The target was a TrfB transcriptional repressor domain-containing protein from Pseudomonadota, of which the sequence shown may be one domain. Its binding site was almost entirely helical and mixed hydrophobic with charged side chains.

Target sequence: MRSQERYRLTEEEFTTAASTMPRVAKRNVELAREVLVNGKGLSEVGREYGVARQSVQHYRDKVYSAYLMKVMVPPSWVKQTVYAPKEMLDDFLDEVEQERVRYFSEPRD

Starting minibinder, 85 residues: SMTAEEALEIALKPRGPIRVYFYNEVLLVKYRGEDGEIRQILLDDVSREKVVSLMEEIKESLASEIKRFYSYTVDGVLNFRILFR

Predicted starting complex, target first:
Amino acid sequence: MRSQERYRLTEEEFTTAASTMPRVAKRNVELAREVLVNGKGLSEVGREYGVARQSVQHYRDKVYSAYLMKVMVPPSWVKQTVYAPKEMLDDFLDEVEQERVRYFSEPRD
Amino acid sequence: SMTAEEALEIALKPRGPIRVYFYNEVLLVKYRGEDGEIRQILLDDVSREKVVSLMEEIKESLASEIKRFYSYTVDGVLNFRILFR
């Protein structure tokens, strides 16, 4: 039995997550919004938009995954994709993670 | 359907960085594949206790291979991060 609160976001949470996905077409973002924000079922949205249930699920999952990742991004951190030597990249990622842990471990008022 | 054990086995095989997110019975695992591409597996209907147990088991069994193991929670999202030597 699925939890009633599983896969639910506020409009604010949804907008934040979707903002990290500029390549996803607006209609597909709306499939995810109908499920995550408006609480509609996958099959219901599929019928409404004339797409397969699996497509609705795919975009629900993309946005929800983006949300889970986004809550772990400190303010003012930016994203950039690079190619780099594996060891250099892994050392940098270790430093990034140490900074992330420090940020989230500090009290905030 | 795929189990949390199976998902983590897949993510562990390349020995690249692994990021685990858990919230409200939903488990997200992101990892670098052997081809260098970032991949992900999203599962639902996973208990918090199962995730914690599996991550503790991984930490212990792969301790000599792990450079860093992070565990923390932000806004209710339980996180684990693994970096290999």
């Amino acid at each position: 039995m699925r939890s009633q609160e599983r896969y639910r976001l506020t409009e604010e949470e949804f907008t934040t997550a979707a903002s990290t996905m500029p390549r996803v077409a607006k209609r597909n973002v709306e499939l995810a919004r109908e499920v995550l924000v408006n609480g509609k079922g996958l099959s219901e949205v599929g019928r409404e938009y004339g797409v397969a249930r699996q497509s609705v699920q795919h975009y629900r999952d993309k946005v929800y995954s983006a949300y889970l990742m986004k809550v772990m991004v400190p303010p003012s951190w930016v994203k950039q994709t690079v190619y780099a030597p594996k060891e250099m990249l892994d050392d940098f990622l270790d430093e990034v993670e140490q900074e992330r842990v420090r940020y989230f471990s500090e009290p905030r008022d | 359907s795929m189990t949390a054990e199976e998902a983590l086995e897949i993510a562990l095989k390349p020995r690249g960085p692994i990021r685990v997110y858990f919230y409200n019975e939903v488990l997200l695992v992101k990892y670098r594949g052997e081809d260098g591409e970032i991949r992900q597996i999203l599962l639902d209907d996973v208990s918090r206790e199962k995730v914690v147990s599996l991550m503790e088991e991984i930490k212990e069994s792969l301790a000599s291979e792990i450079k860093r193991f992070y565990s923390y929670t932000v806004d209710g999202v339980l996180n684990f991060r693994i970096l290999f030597r």

All structures and all effects of mutations were computed predictions, with nothing measured experimentally. Each variant was made from, and compared with, the best design so far, termed the template.

The first variant changed K to E at position 67, where the binder's fourth strand formed salt bridges with target D91 and D94. Once this mutation was introduced, predicted binding weakened. The glutamate made no stable target contact, probably because the two aspartates that had attracted the lysine repelled it.

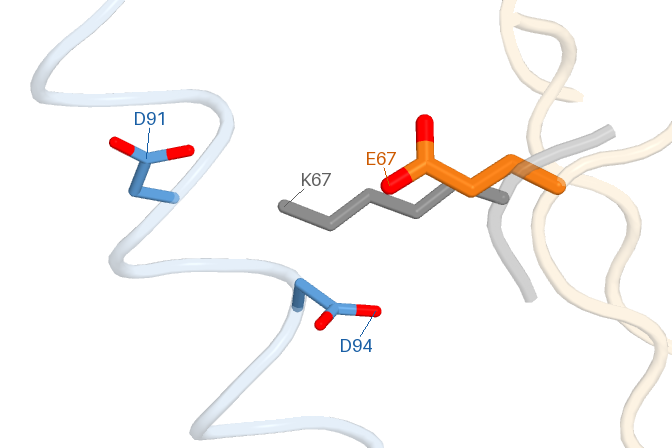
K to E at position 67, with the old side chain in gray, the new one in orange, and target D91 and D94 in blue. In every panel, a dashed line is a polar contact in that particular model; the text follows the consensus of the predictions, so the two can differ.

V to A at position 26 was combined with V to E at position 77. The former valine packed against target R6, Y7 and Y64, the latter against target L68. Checked in silico, the pair looked like a large downgrade. The binder could not be placed reliably. Lost hydrophobic bulk, a charge beside a leucine, or both may have been responsible.

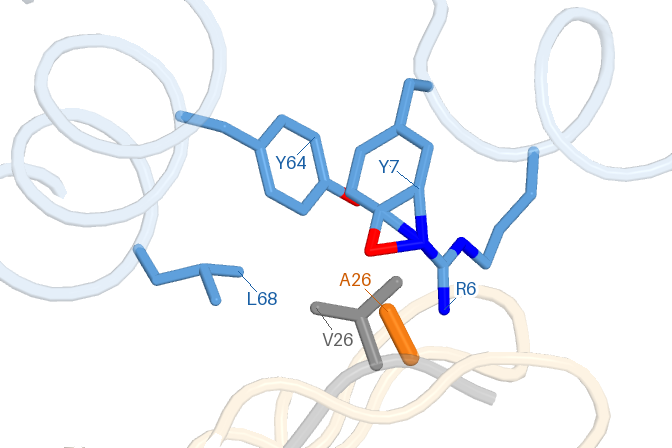
V to A at position 26, with target R6, Y7, Y64 and L68.

R to Y at position 81 replaced a fifth-strand arginine that formed a salt bridge with target E97 but lay near the positive target R100. Against the template, this variant won on predicted affinity and was carried forward. The tyrosine still packed against E97, suggesting that relief of charge repulsion outweighed the lost salt bridge. Binder R19 also took up pairing with E97, although it too lay near R100.

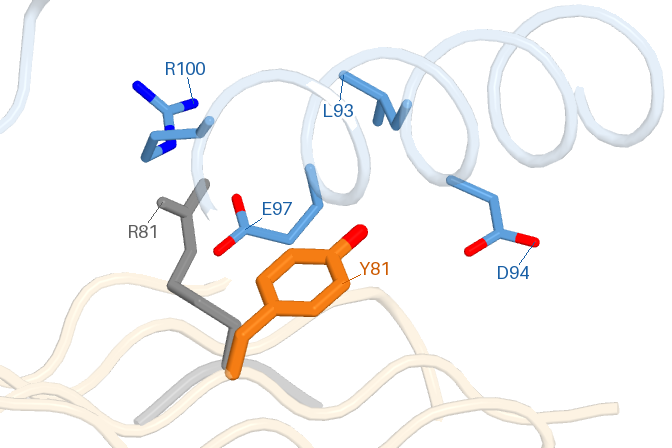
R to Y at position 81, with target L93, D94, E97 and R100.

D to P at position 75 altered a loop residue that formed a salt bridge with target R108. On evaluation, the resulting binder was predicted to be about as tight as the template and was not retained. The proline only grazed target V71 and M72. New contacts from binder Y23 to target E13 and Y64 may have offset the lost bridge, or the bridge contributed little.

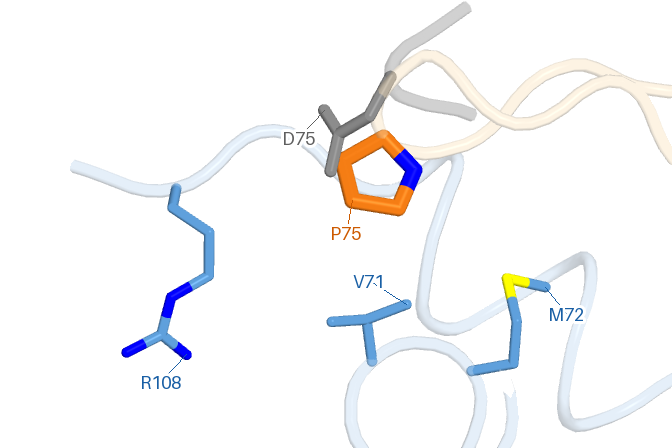
D to P at position 75, with target V71, M72 and R108.

V to I at position 26 enlarged the second-strand residue resting on target R6, Y7 and Y64. The binder with this mutation outbound the template in the prediction and replaced it. Isoleucine kept the same partners, and its additional carbon plausibly filled the space beside the aromatic rings better while preserving the branched shape that suits a strand.

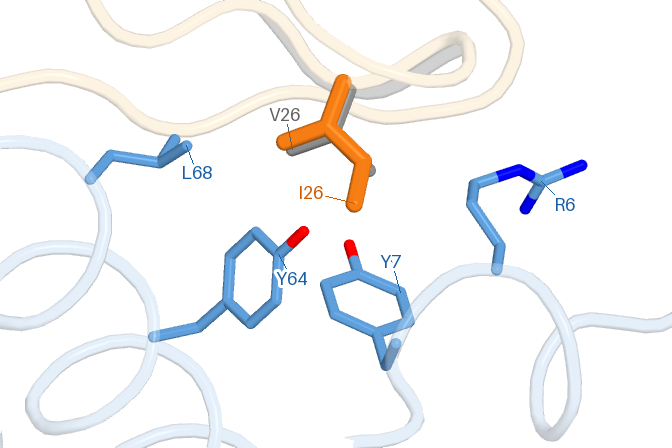
V to I at position 26, with target R6, Y7, Y64 and L68.

R to S at position 19 shortened the first-strand residue that paired with target E97 near target R100. With this mutation, the binder was expected to bind less avidly. Serine hydrogen-bonded to E97, but the pose shifted and binder P17 lost contact with target L93. The salt bridge may have helped position the binder despite the nearby like charge.

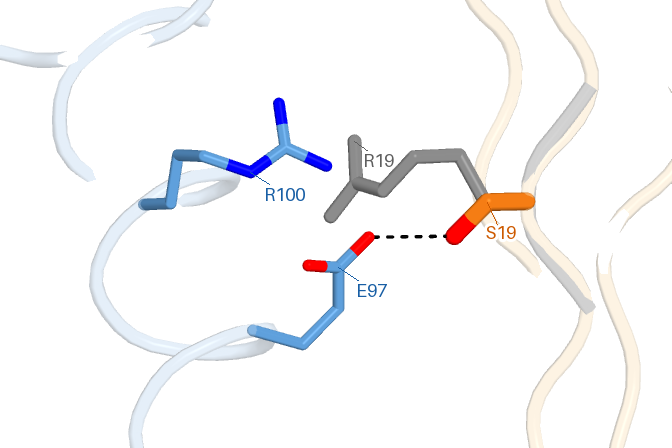
R to S at position 19, with target E97 and R100 and the old binder laid onto the new pose.

D to Q at position 44 replaced a third-strand aspartate that packed against target R6 and Y7 and hydrogen-bonded to Y7. Once glutamine was introduced, modelled binding became weaker. It hydrogen-bonded to target R60 instead, and binder I26 lost contact with target R6. A short acidic side chain appeared better suited to the surface around Y7.

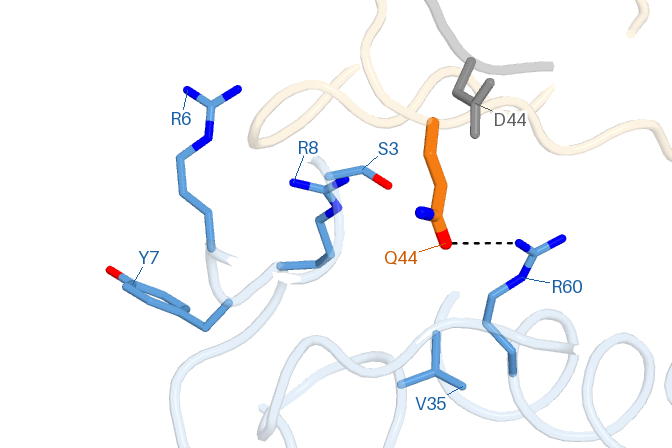
D to Q at position 44, with target residues including R6, Y7 and R60.

P to R at position 17 accompanied Y to K at position 23. The loop proline lay against target L93, while the first-strand tyrosine only brushed target Y64 and L68. In silico, the pair looked like an upgrade, and both mutations entered the template. The arginine retained the L93 contact and engaged target D90 through a salt bridge and a hydrogen bond to its backbone, while the lysine hydrogen-bonded to target Y67. Either residue's new polar contacts could have explained the gain.

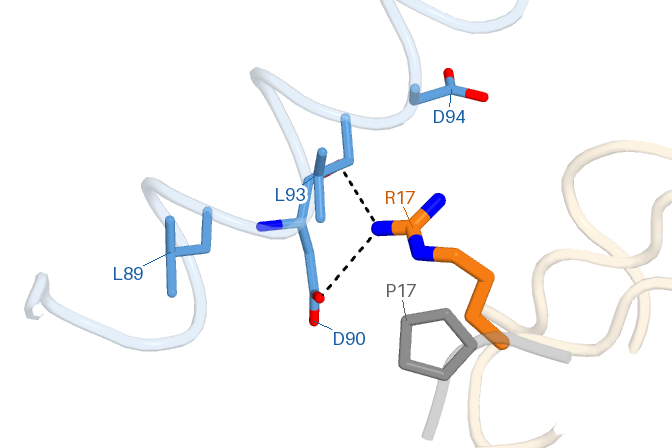
P to R at position 17, with target L89, D90, L93 and D94.

R to W at position 17 exchanged the arginine contacting target D90 and L93 for an aromatic residue. This variant roughly tied with the template on predicted affinity, and arginine was kept. Tryptophan contacted only L93, while binder K67 regained a salt bridge with target D94. That bridge or the ring's packing may have compensated for the lost D90 interactions.

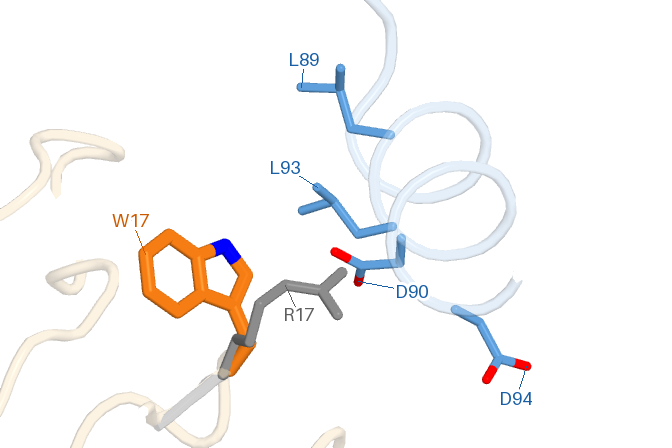
R to W at position 17, with target L89, D90, L93 and D94.

D to I at position 75 changed a loop aspartate that by then made only marginal contact with target V71. The resulting binder was computed to be far looser than the template. No reliable pose emerged, so contacts could not explain the result. Because proline had been tolerated in an earlier template, a poor fit of isoleucine to the loop seemed likelier than a need for charge.

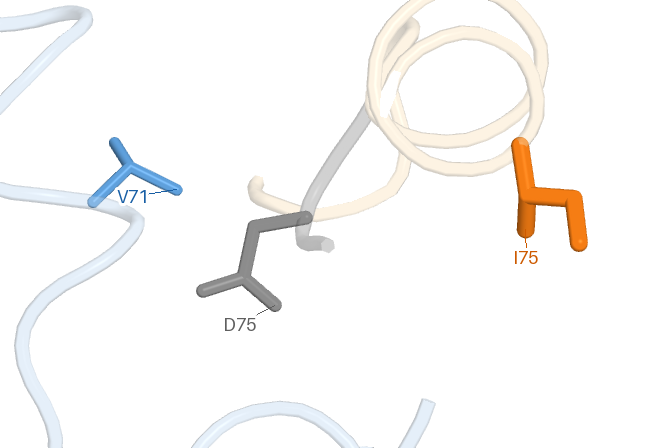
D to I at position 75, with target V71 and the variant laid onto the earlier design's pose.

R to F at position 68 replaced a fourth-strand arginine that formed a salt bridge with target D94. The binder with phenylalanine approximately matched the template in predicted affinity and was not adopted. The ring scarcely reached target Q98, but binder R17 gained a salt bridge with D94, possibly standing in for the one removed.

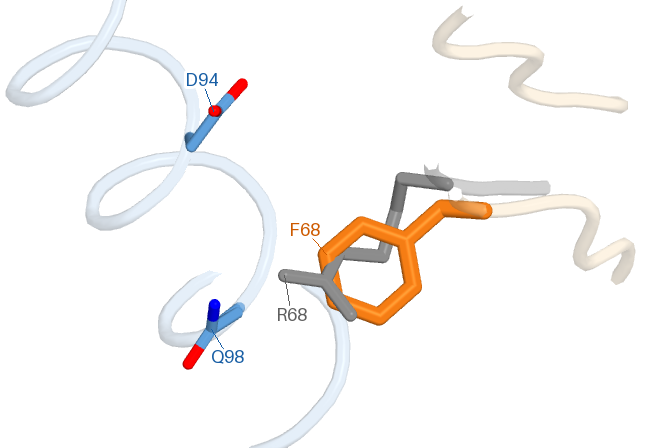
R to F at position 68, with target D94 and Q98.

N to L at position 24 altered a loop residue lying against target R6. With leucine, the binder was expected to bind much as before, and the template stood. Only a glancing contact with R6 remained, which suggested that this side chain contributed little.

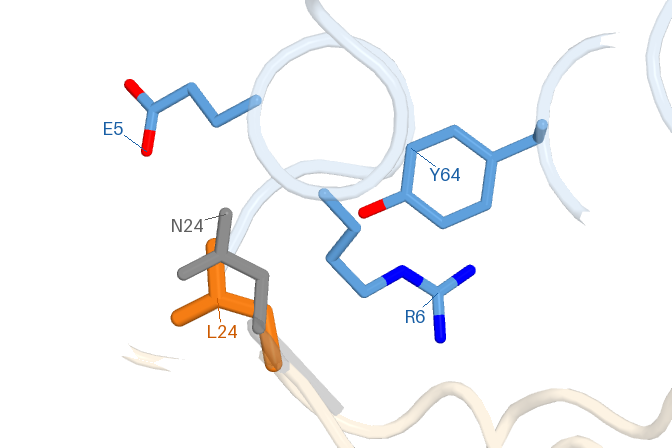
N to L at position 24, with target E5, R6 and Y64.

R to Y at position 68 was paired with V to F at position 77. The arginine bridged to target D94, and the valine touched target L68 and V71. Once both mutations were introduced, predicted binding weakened. Tyrosine packed against D94, and phenylalanine added target Y67 to the valine's partners, but binder V74 lost contact with V71. Since an aromatic residue had been tolerated at position 68, crowding at position 77 was plausible, although not isolated.

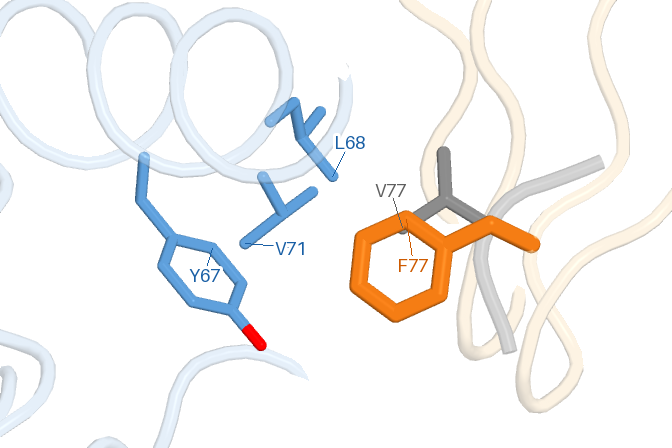
V to F at position 77, with target Y67, L68 and V71.

Y to K at position 81 replaced a tyrosine that now hydrogen-bonded to target D94 besides packing against target E97. Checked computationally, it looked like a severe downgrade. Lysine formed a salt bridge with E97 but sat near target R100, and binder R19 lost its own bridge to E97. As with the original arginine, positive charge appeared poorly suited to this position.

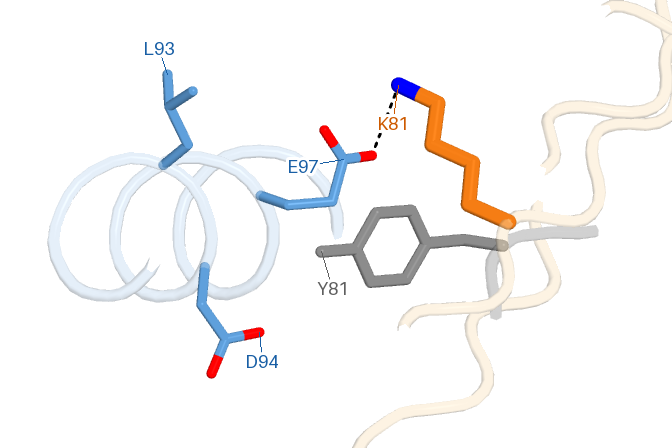
Y to K at position 81, with target L93, D94 and E97.

K to M at position 23 and D to F at position 44 replaced residues that hydrogen-bonded to target Y67 and Y7, respectively. Against the template, this variant lost heavily on predicted affinity. Methionine hardly contacted target Y67 and L68, while phenylalanine packed against target Y7 and R60. Loss of either hydrogen bond may have mattered, even though binder D45 formed new ones with Y7.

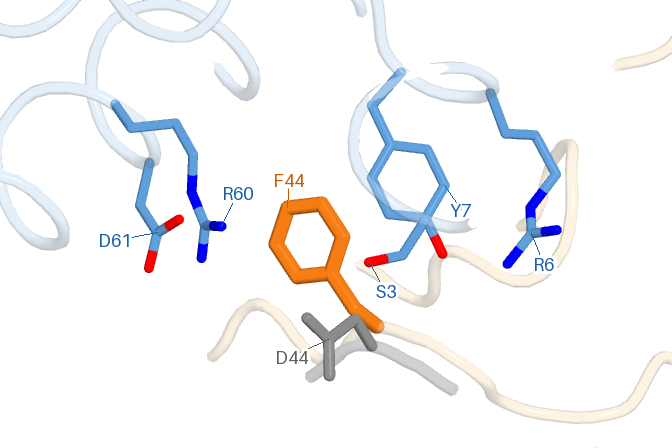
D to F at position 44, with target S3, R6, Y7, R60 and D61.

L to I at position 28 came with R to L at position 68. The second-strand leucine rested on target S65, L68 and M69, and the arginine paired with target D94. The resulting binder was modelled as much looser than the template. Isoleucine lost the M69 contact, and the new leucine packed against D94 without a salt bridge. The earlier tolerance of phenylalanine at position 68 pointed tentatively to altered branching at position 28.

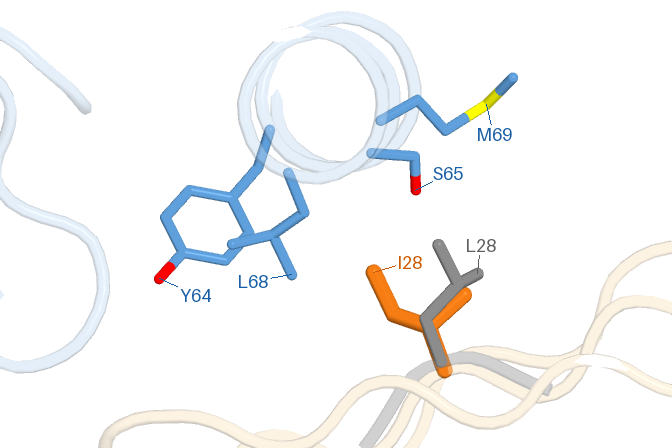
L to I at position 28, with target Y64, S65, L68 and M69.

D to S at position 44 was combined with T to R at position 73. The aspartate packed against and hydrogen-bonded to target Y7, whereas the threonine had no stable target contact. The binder with both mutations underperformed the template in the prediction. Serine only skimmed target R6 and Y7, and arginine found no steady partner. Loss of the Y7 interaction was the likelier cause, consistent with the glutamine variant.

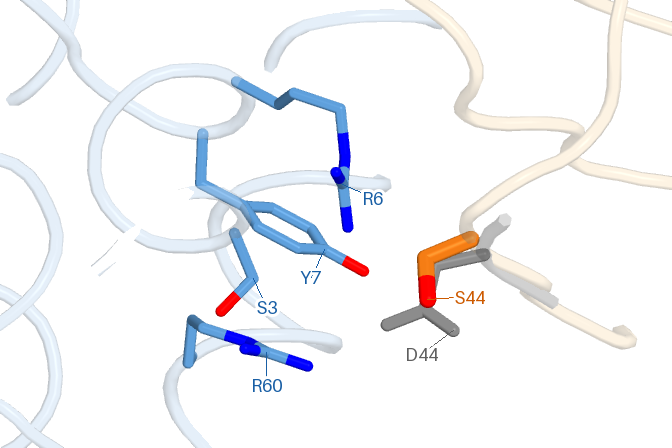
D to S at position 44, with target S3, R6, Y7 and R60.

N to D at position 24 accompanied Y to H at position 70. The asparagine touched target R6, and the fourth-strand tyrosine lay across target E97, Q98 and V101. With these mutations, the binder was expected to bind about as avidly as before, and neither was kept. Aspartate made only faint contact with target E5 and R6. Histidine retained V101 and hydrogen-bonded to E97, perhaps balancing its reduced packing.

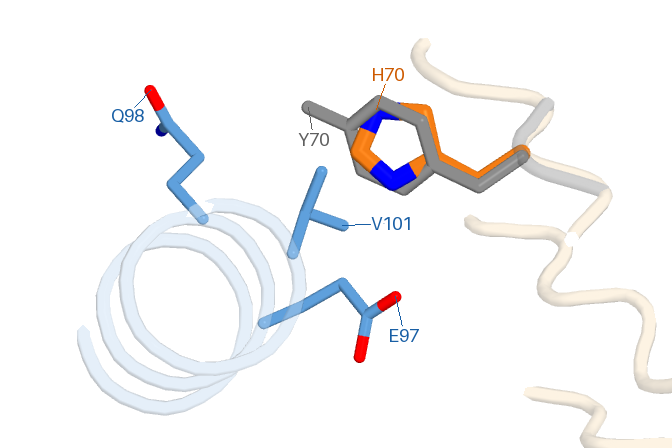
Y to H at position 70, with target E97, Q98 and V101.

Y to H at position 21 was paired with L to K at position 28. Both original residues covered target L68 and M69, with the tyrosine also reaching target M72 and the leucine target S65. Once the pair was introduced, computed binding became weaker. Histidine lost M72, and lysine lost M69 while gaining hydrogen bonds to S65. The polar contacts apparently did not compensate for reduced coverage of the methionines, although the two effects were not separated.

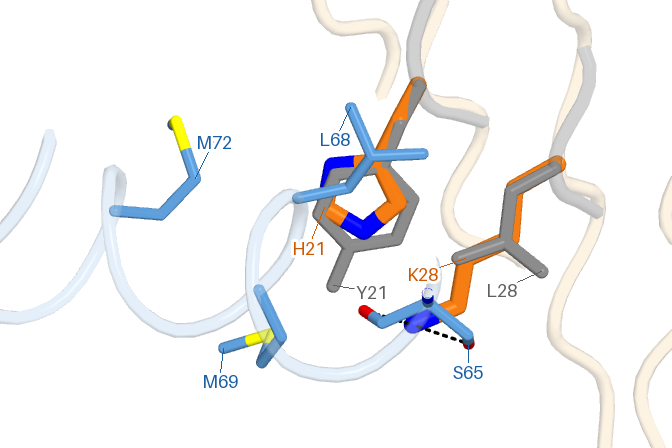
L to K at position 28 and Y to H at position 21, with target S65, L68, M69 and M72.

The best design overall carried P to R at position 17, Y to K at position 23, V to I at position 26 and R to Y at position 81. Its predicted binding was far better than that of the starting design, and its interface was modelled with confidence.

Final sequence: SMTAEEALEIALKPRGRIRVYFKNEILLVKYRGEDGEIRQILLDDVSREKVVSLMEEIKESLASEIKRFYSYTVDGVLNFYILFR

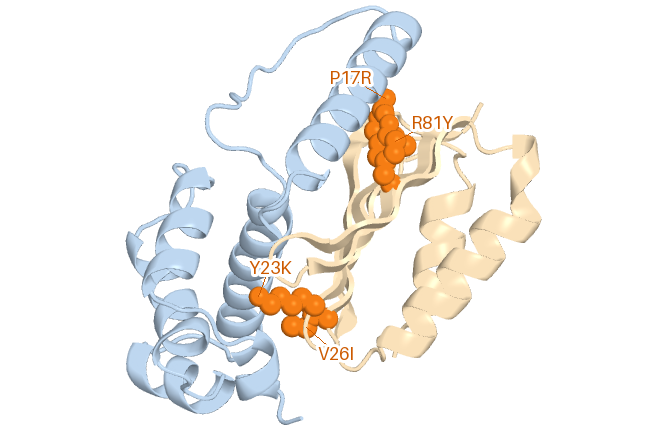
The whole final complex, with the target in pale blue, the binder in pale orange and side chains that differ from the start as orange spheres.

The predictions favored a binder whose strands laid well-fitted hydrophobic side chains against the target's helices. Isoleucine was preferred to valine at position 26, against target R6, Y7 and Y64. Binder Y21, L28 and V77 covered the patch formed by target L68, M69, V71 and M72, although evidence for their importance came only from paired mutations. Binder Y72 and V74 extended this surface toward target F104 but were never varied.

Around that core, the predictions favored an uncharged aromatic residue at position 81, arginine at position 19 to pair with target E97, and aspartate at position 44 to hydrogen-bond with target Y7. Arginine at position 17 and lysine at position 23 were favored jointly, with tryptophan serving about as well at 17. Positions 24, 68 and 70 tolerated some substitution.

The changes to avoid, on the same predicted evidence, were negative charge at position 67 near target D91 and D94, positive charge at position 81 near target R100, serine at position 19, isoleucine at position 75 and the tested replacements of binder D44. Less certainly, the predictions also disfavored adding charge or altering side-chain shape over the hydrophobic patch.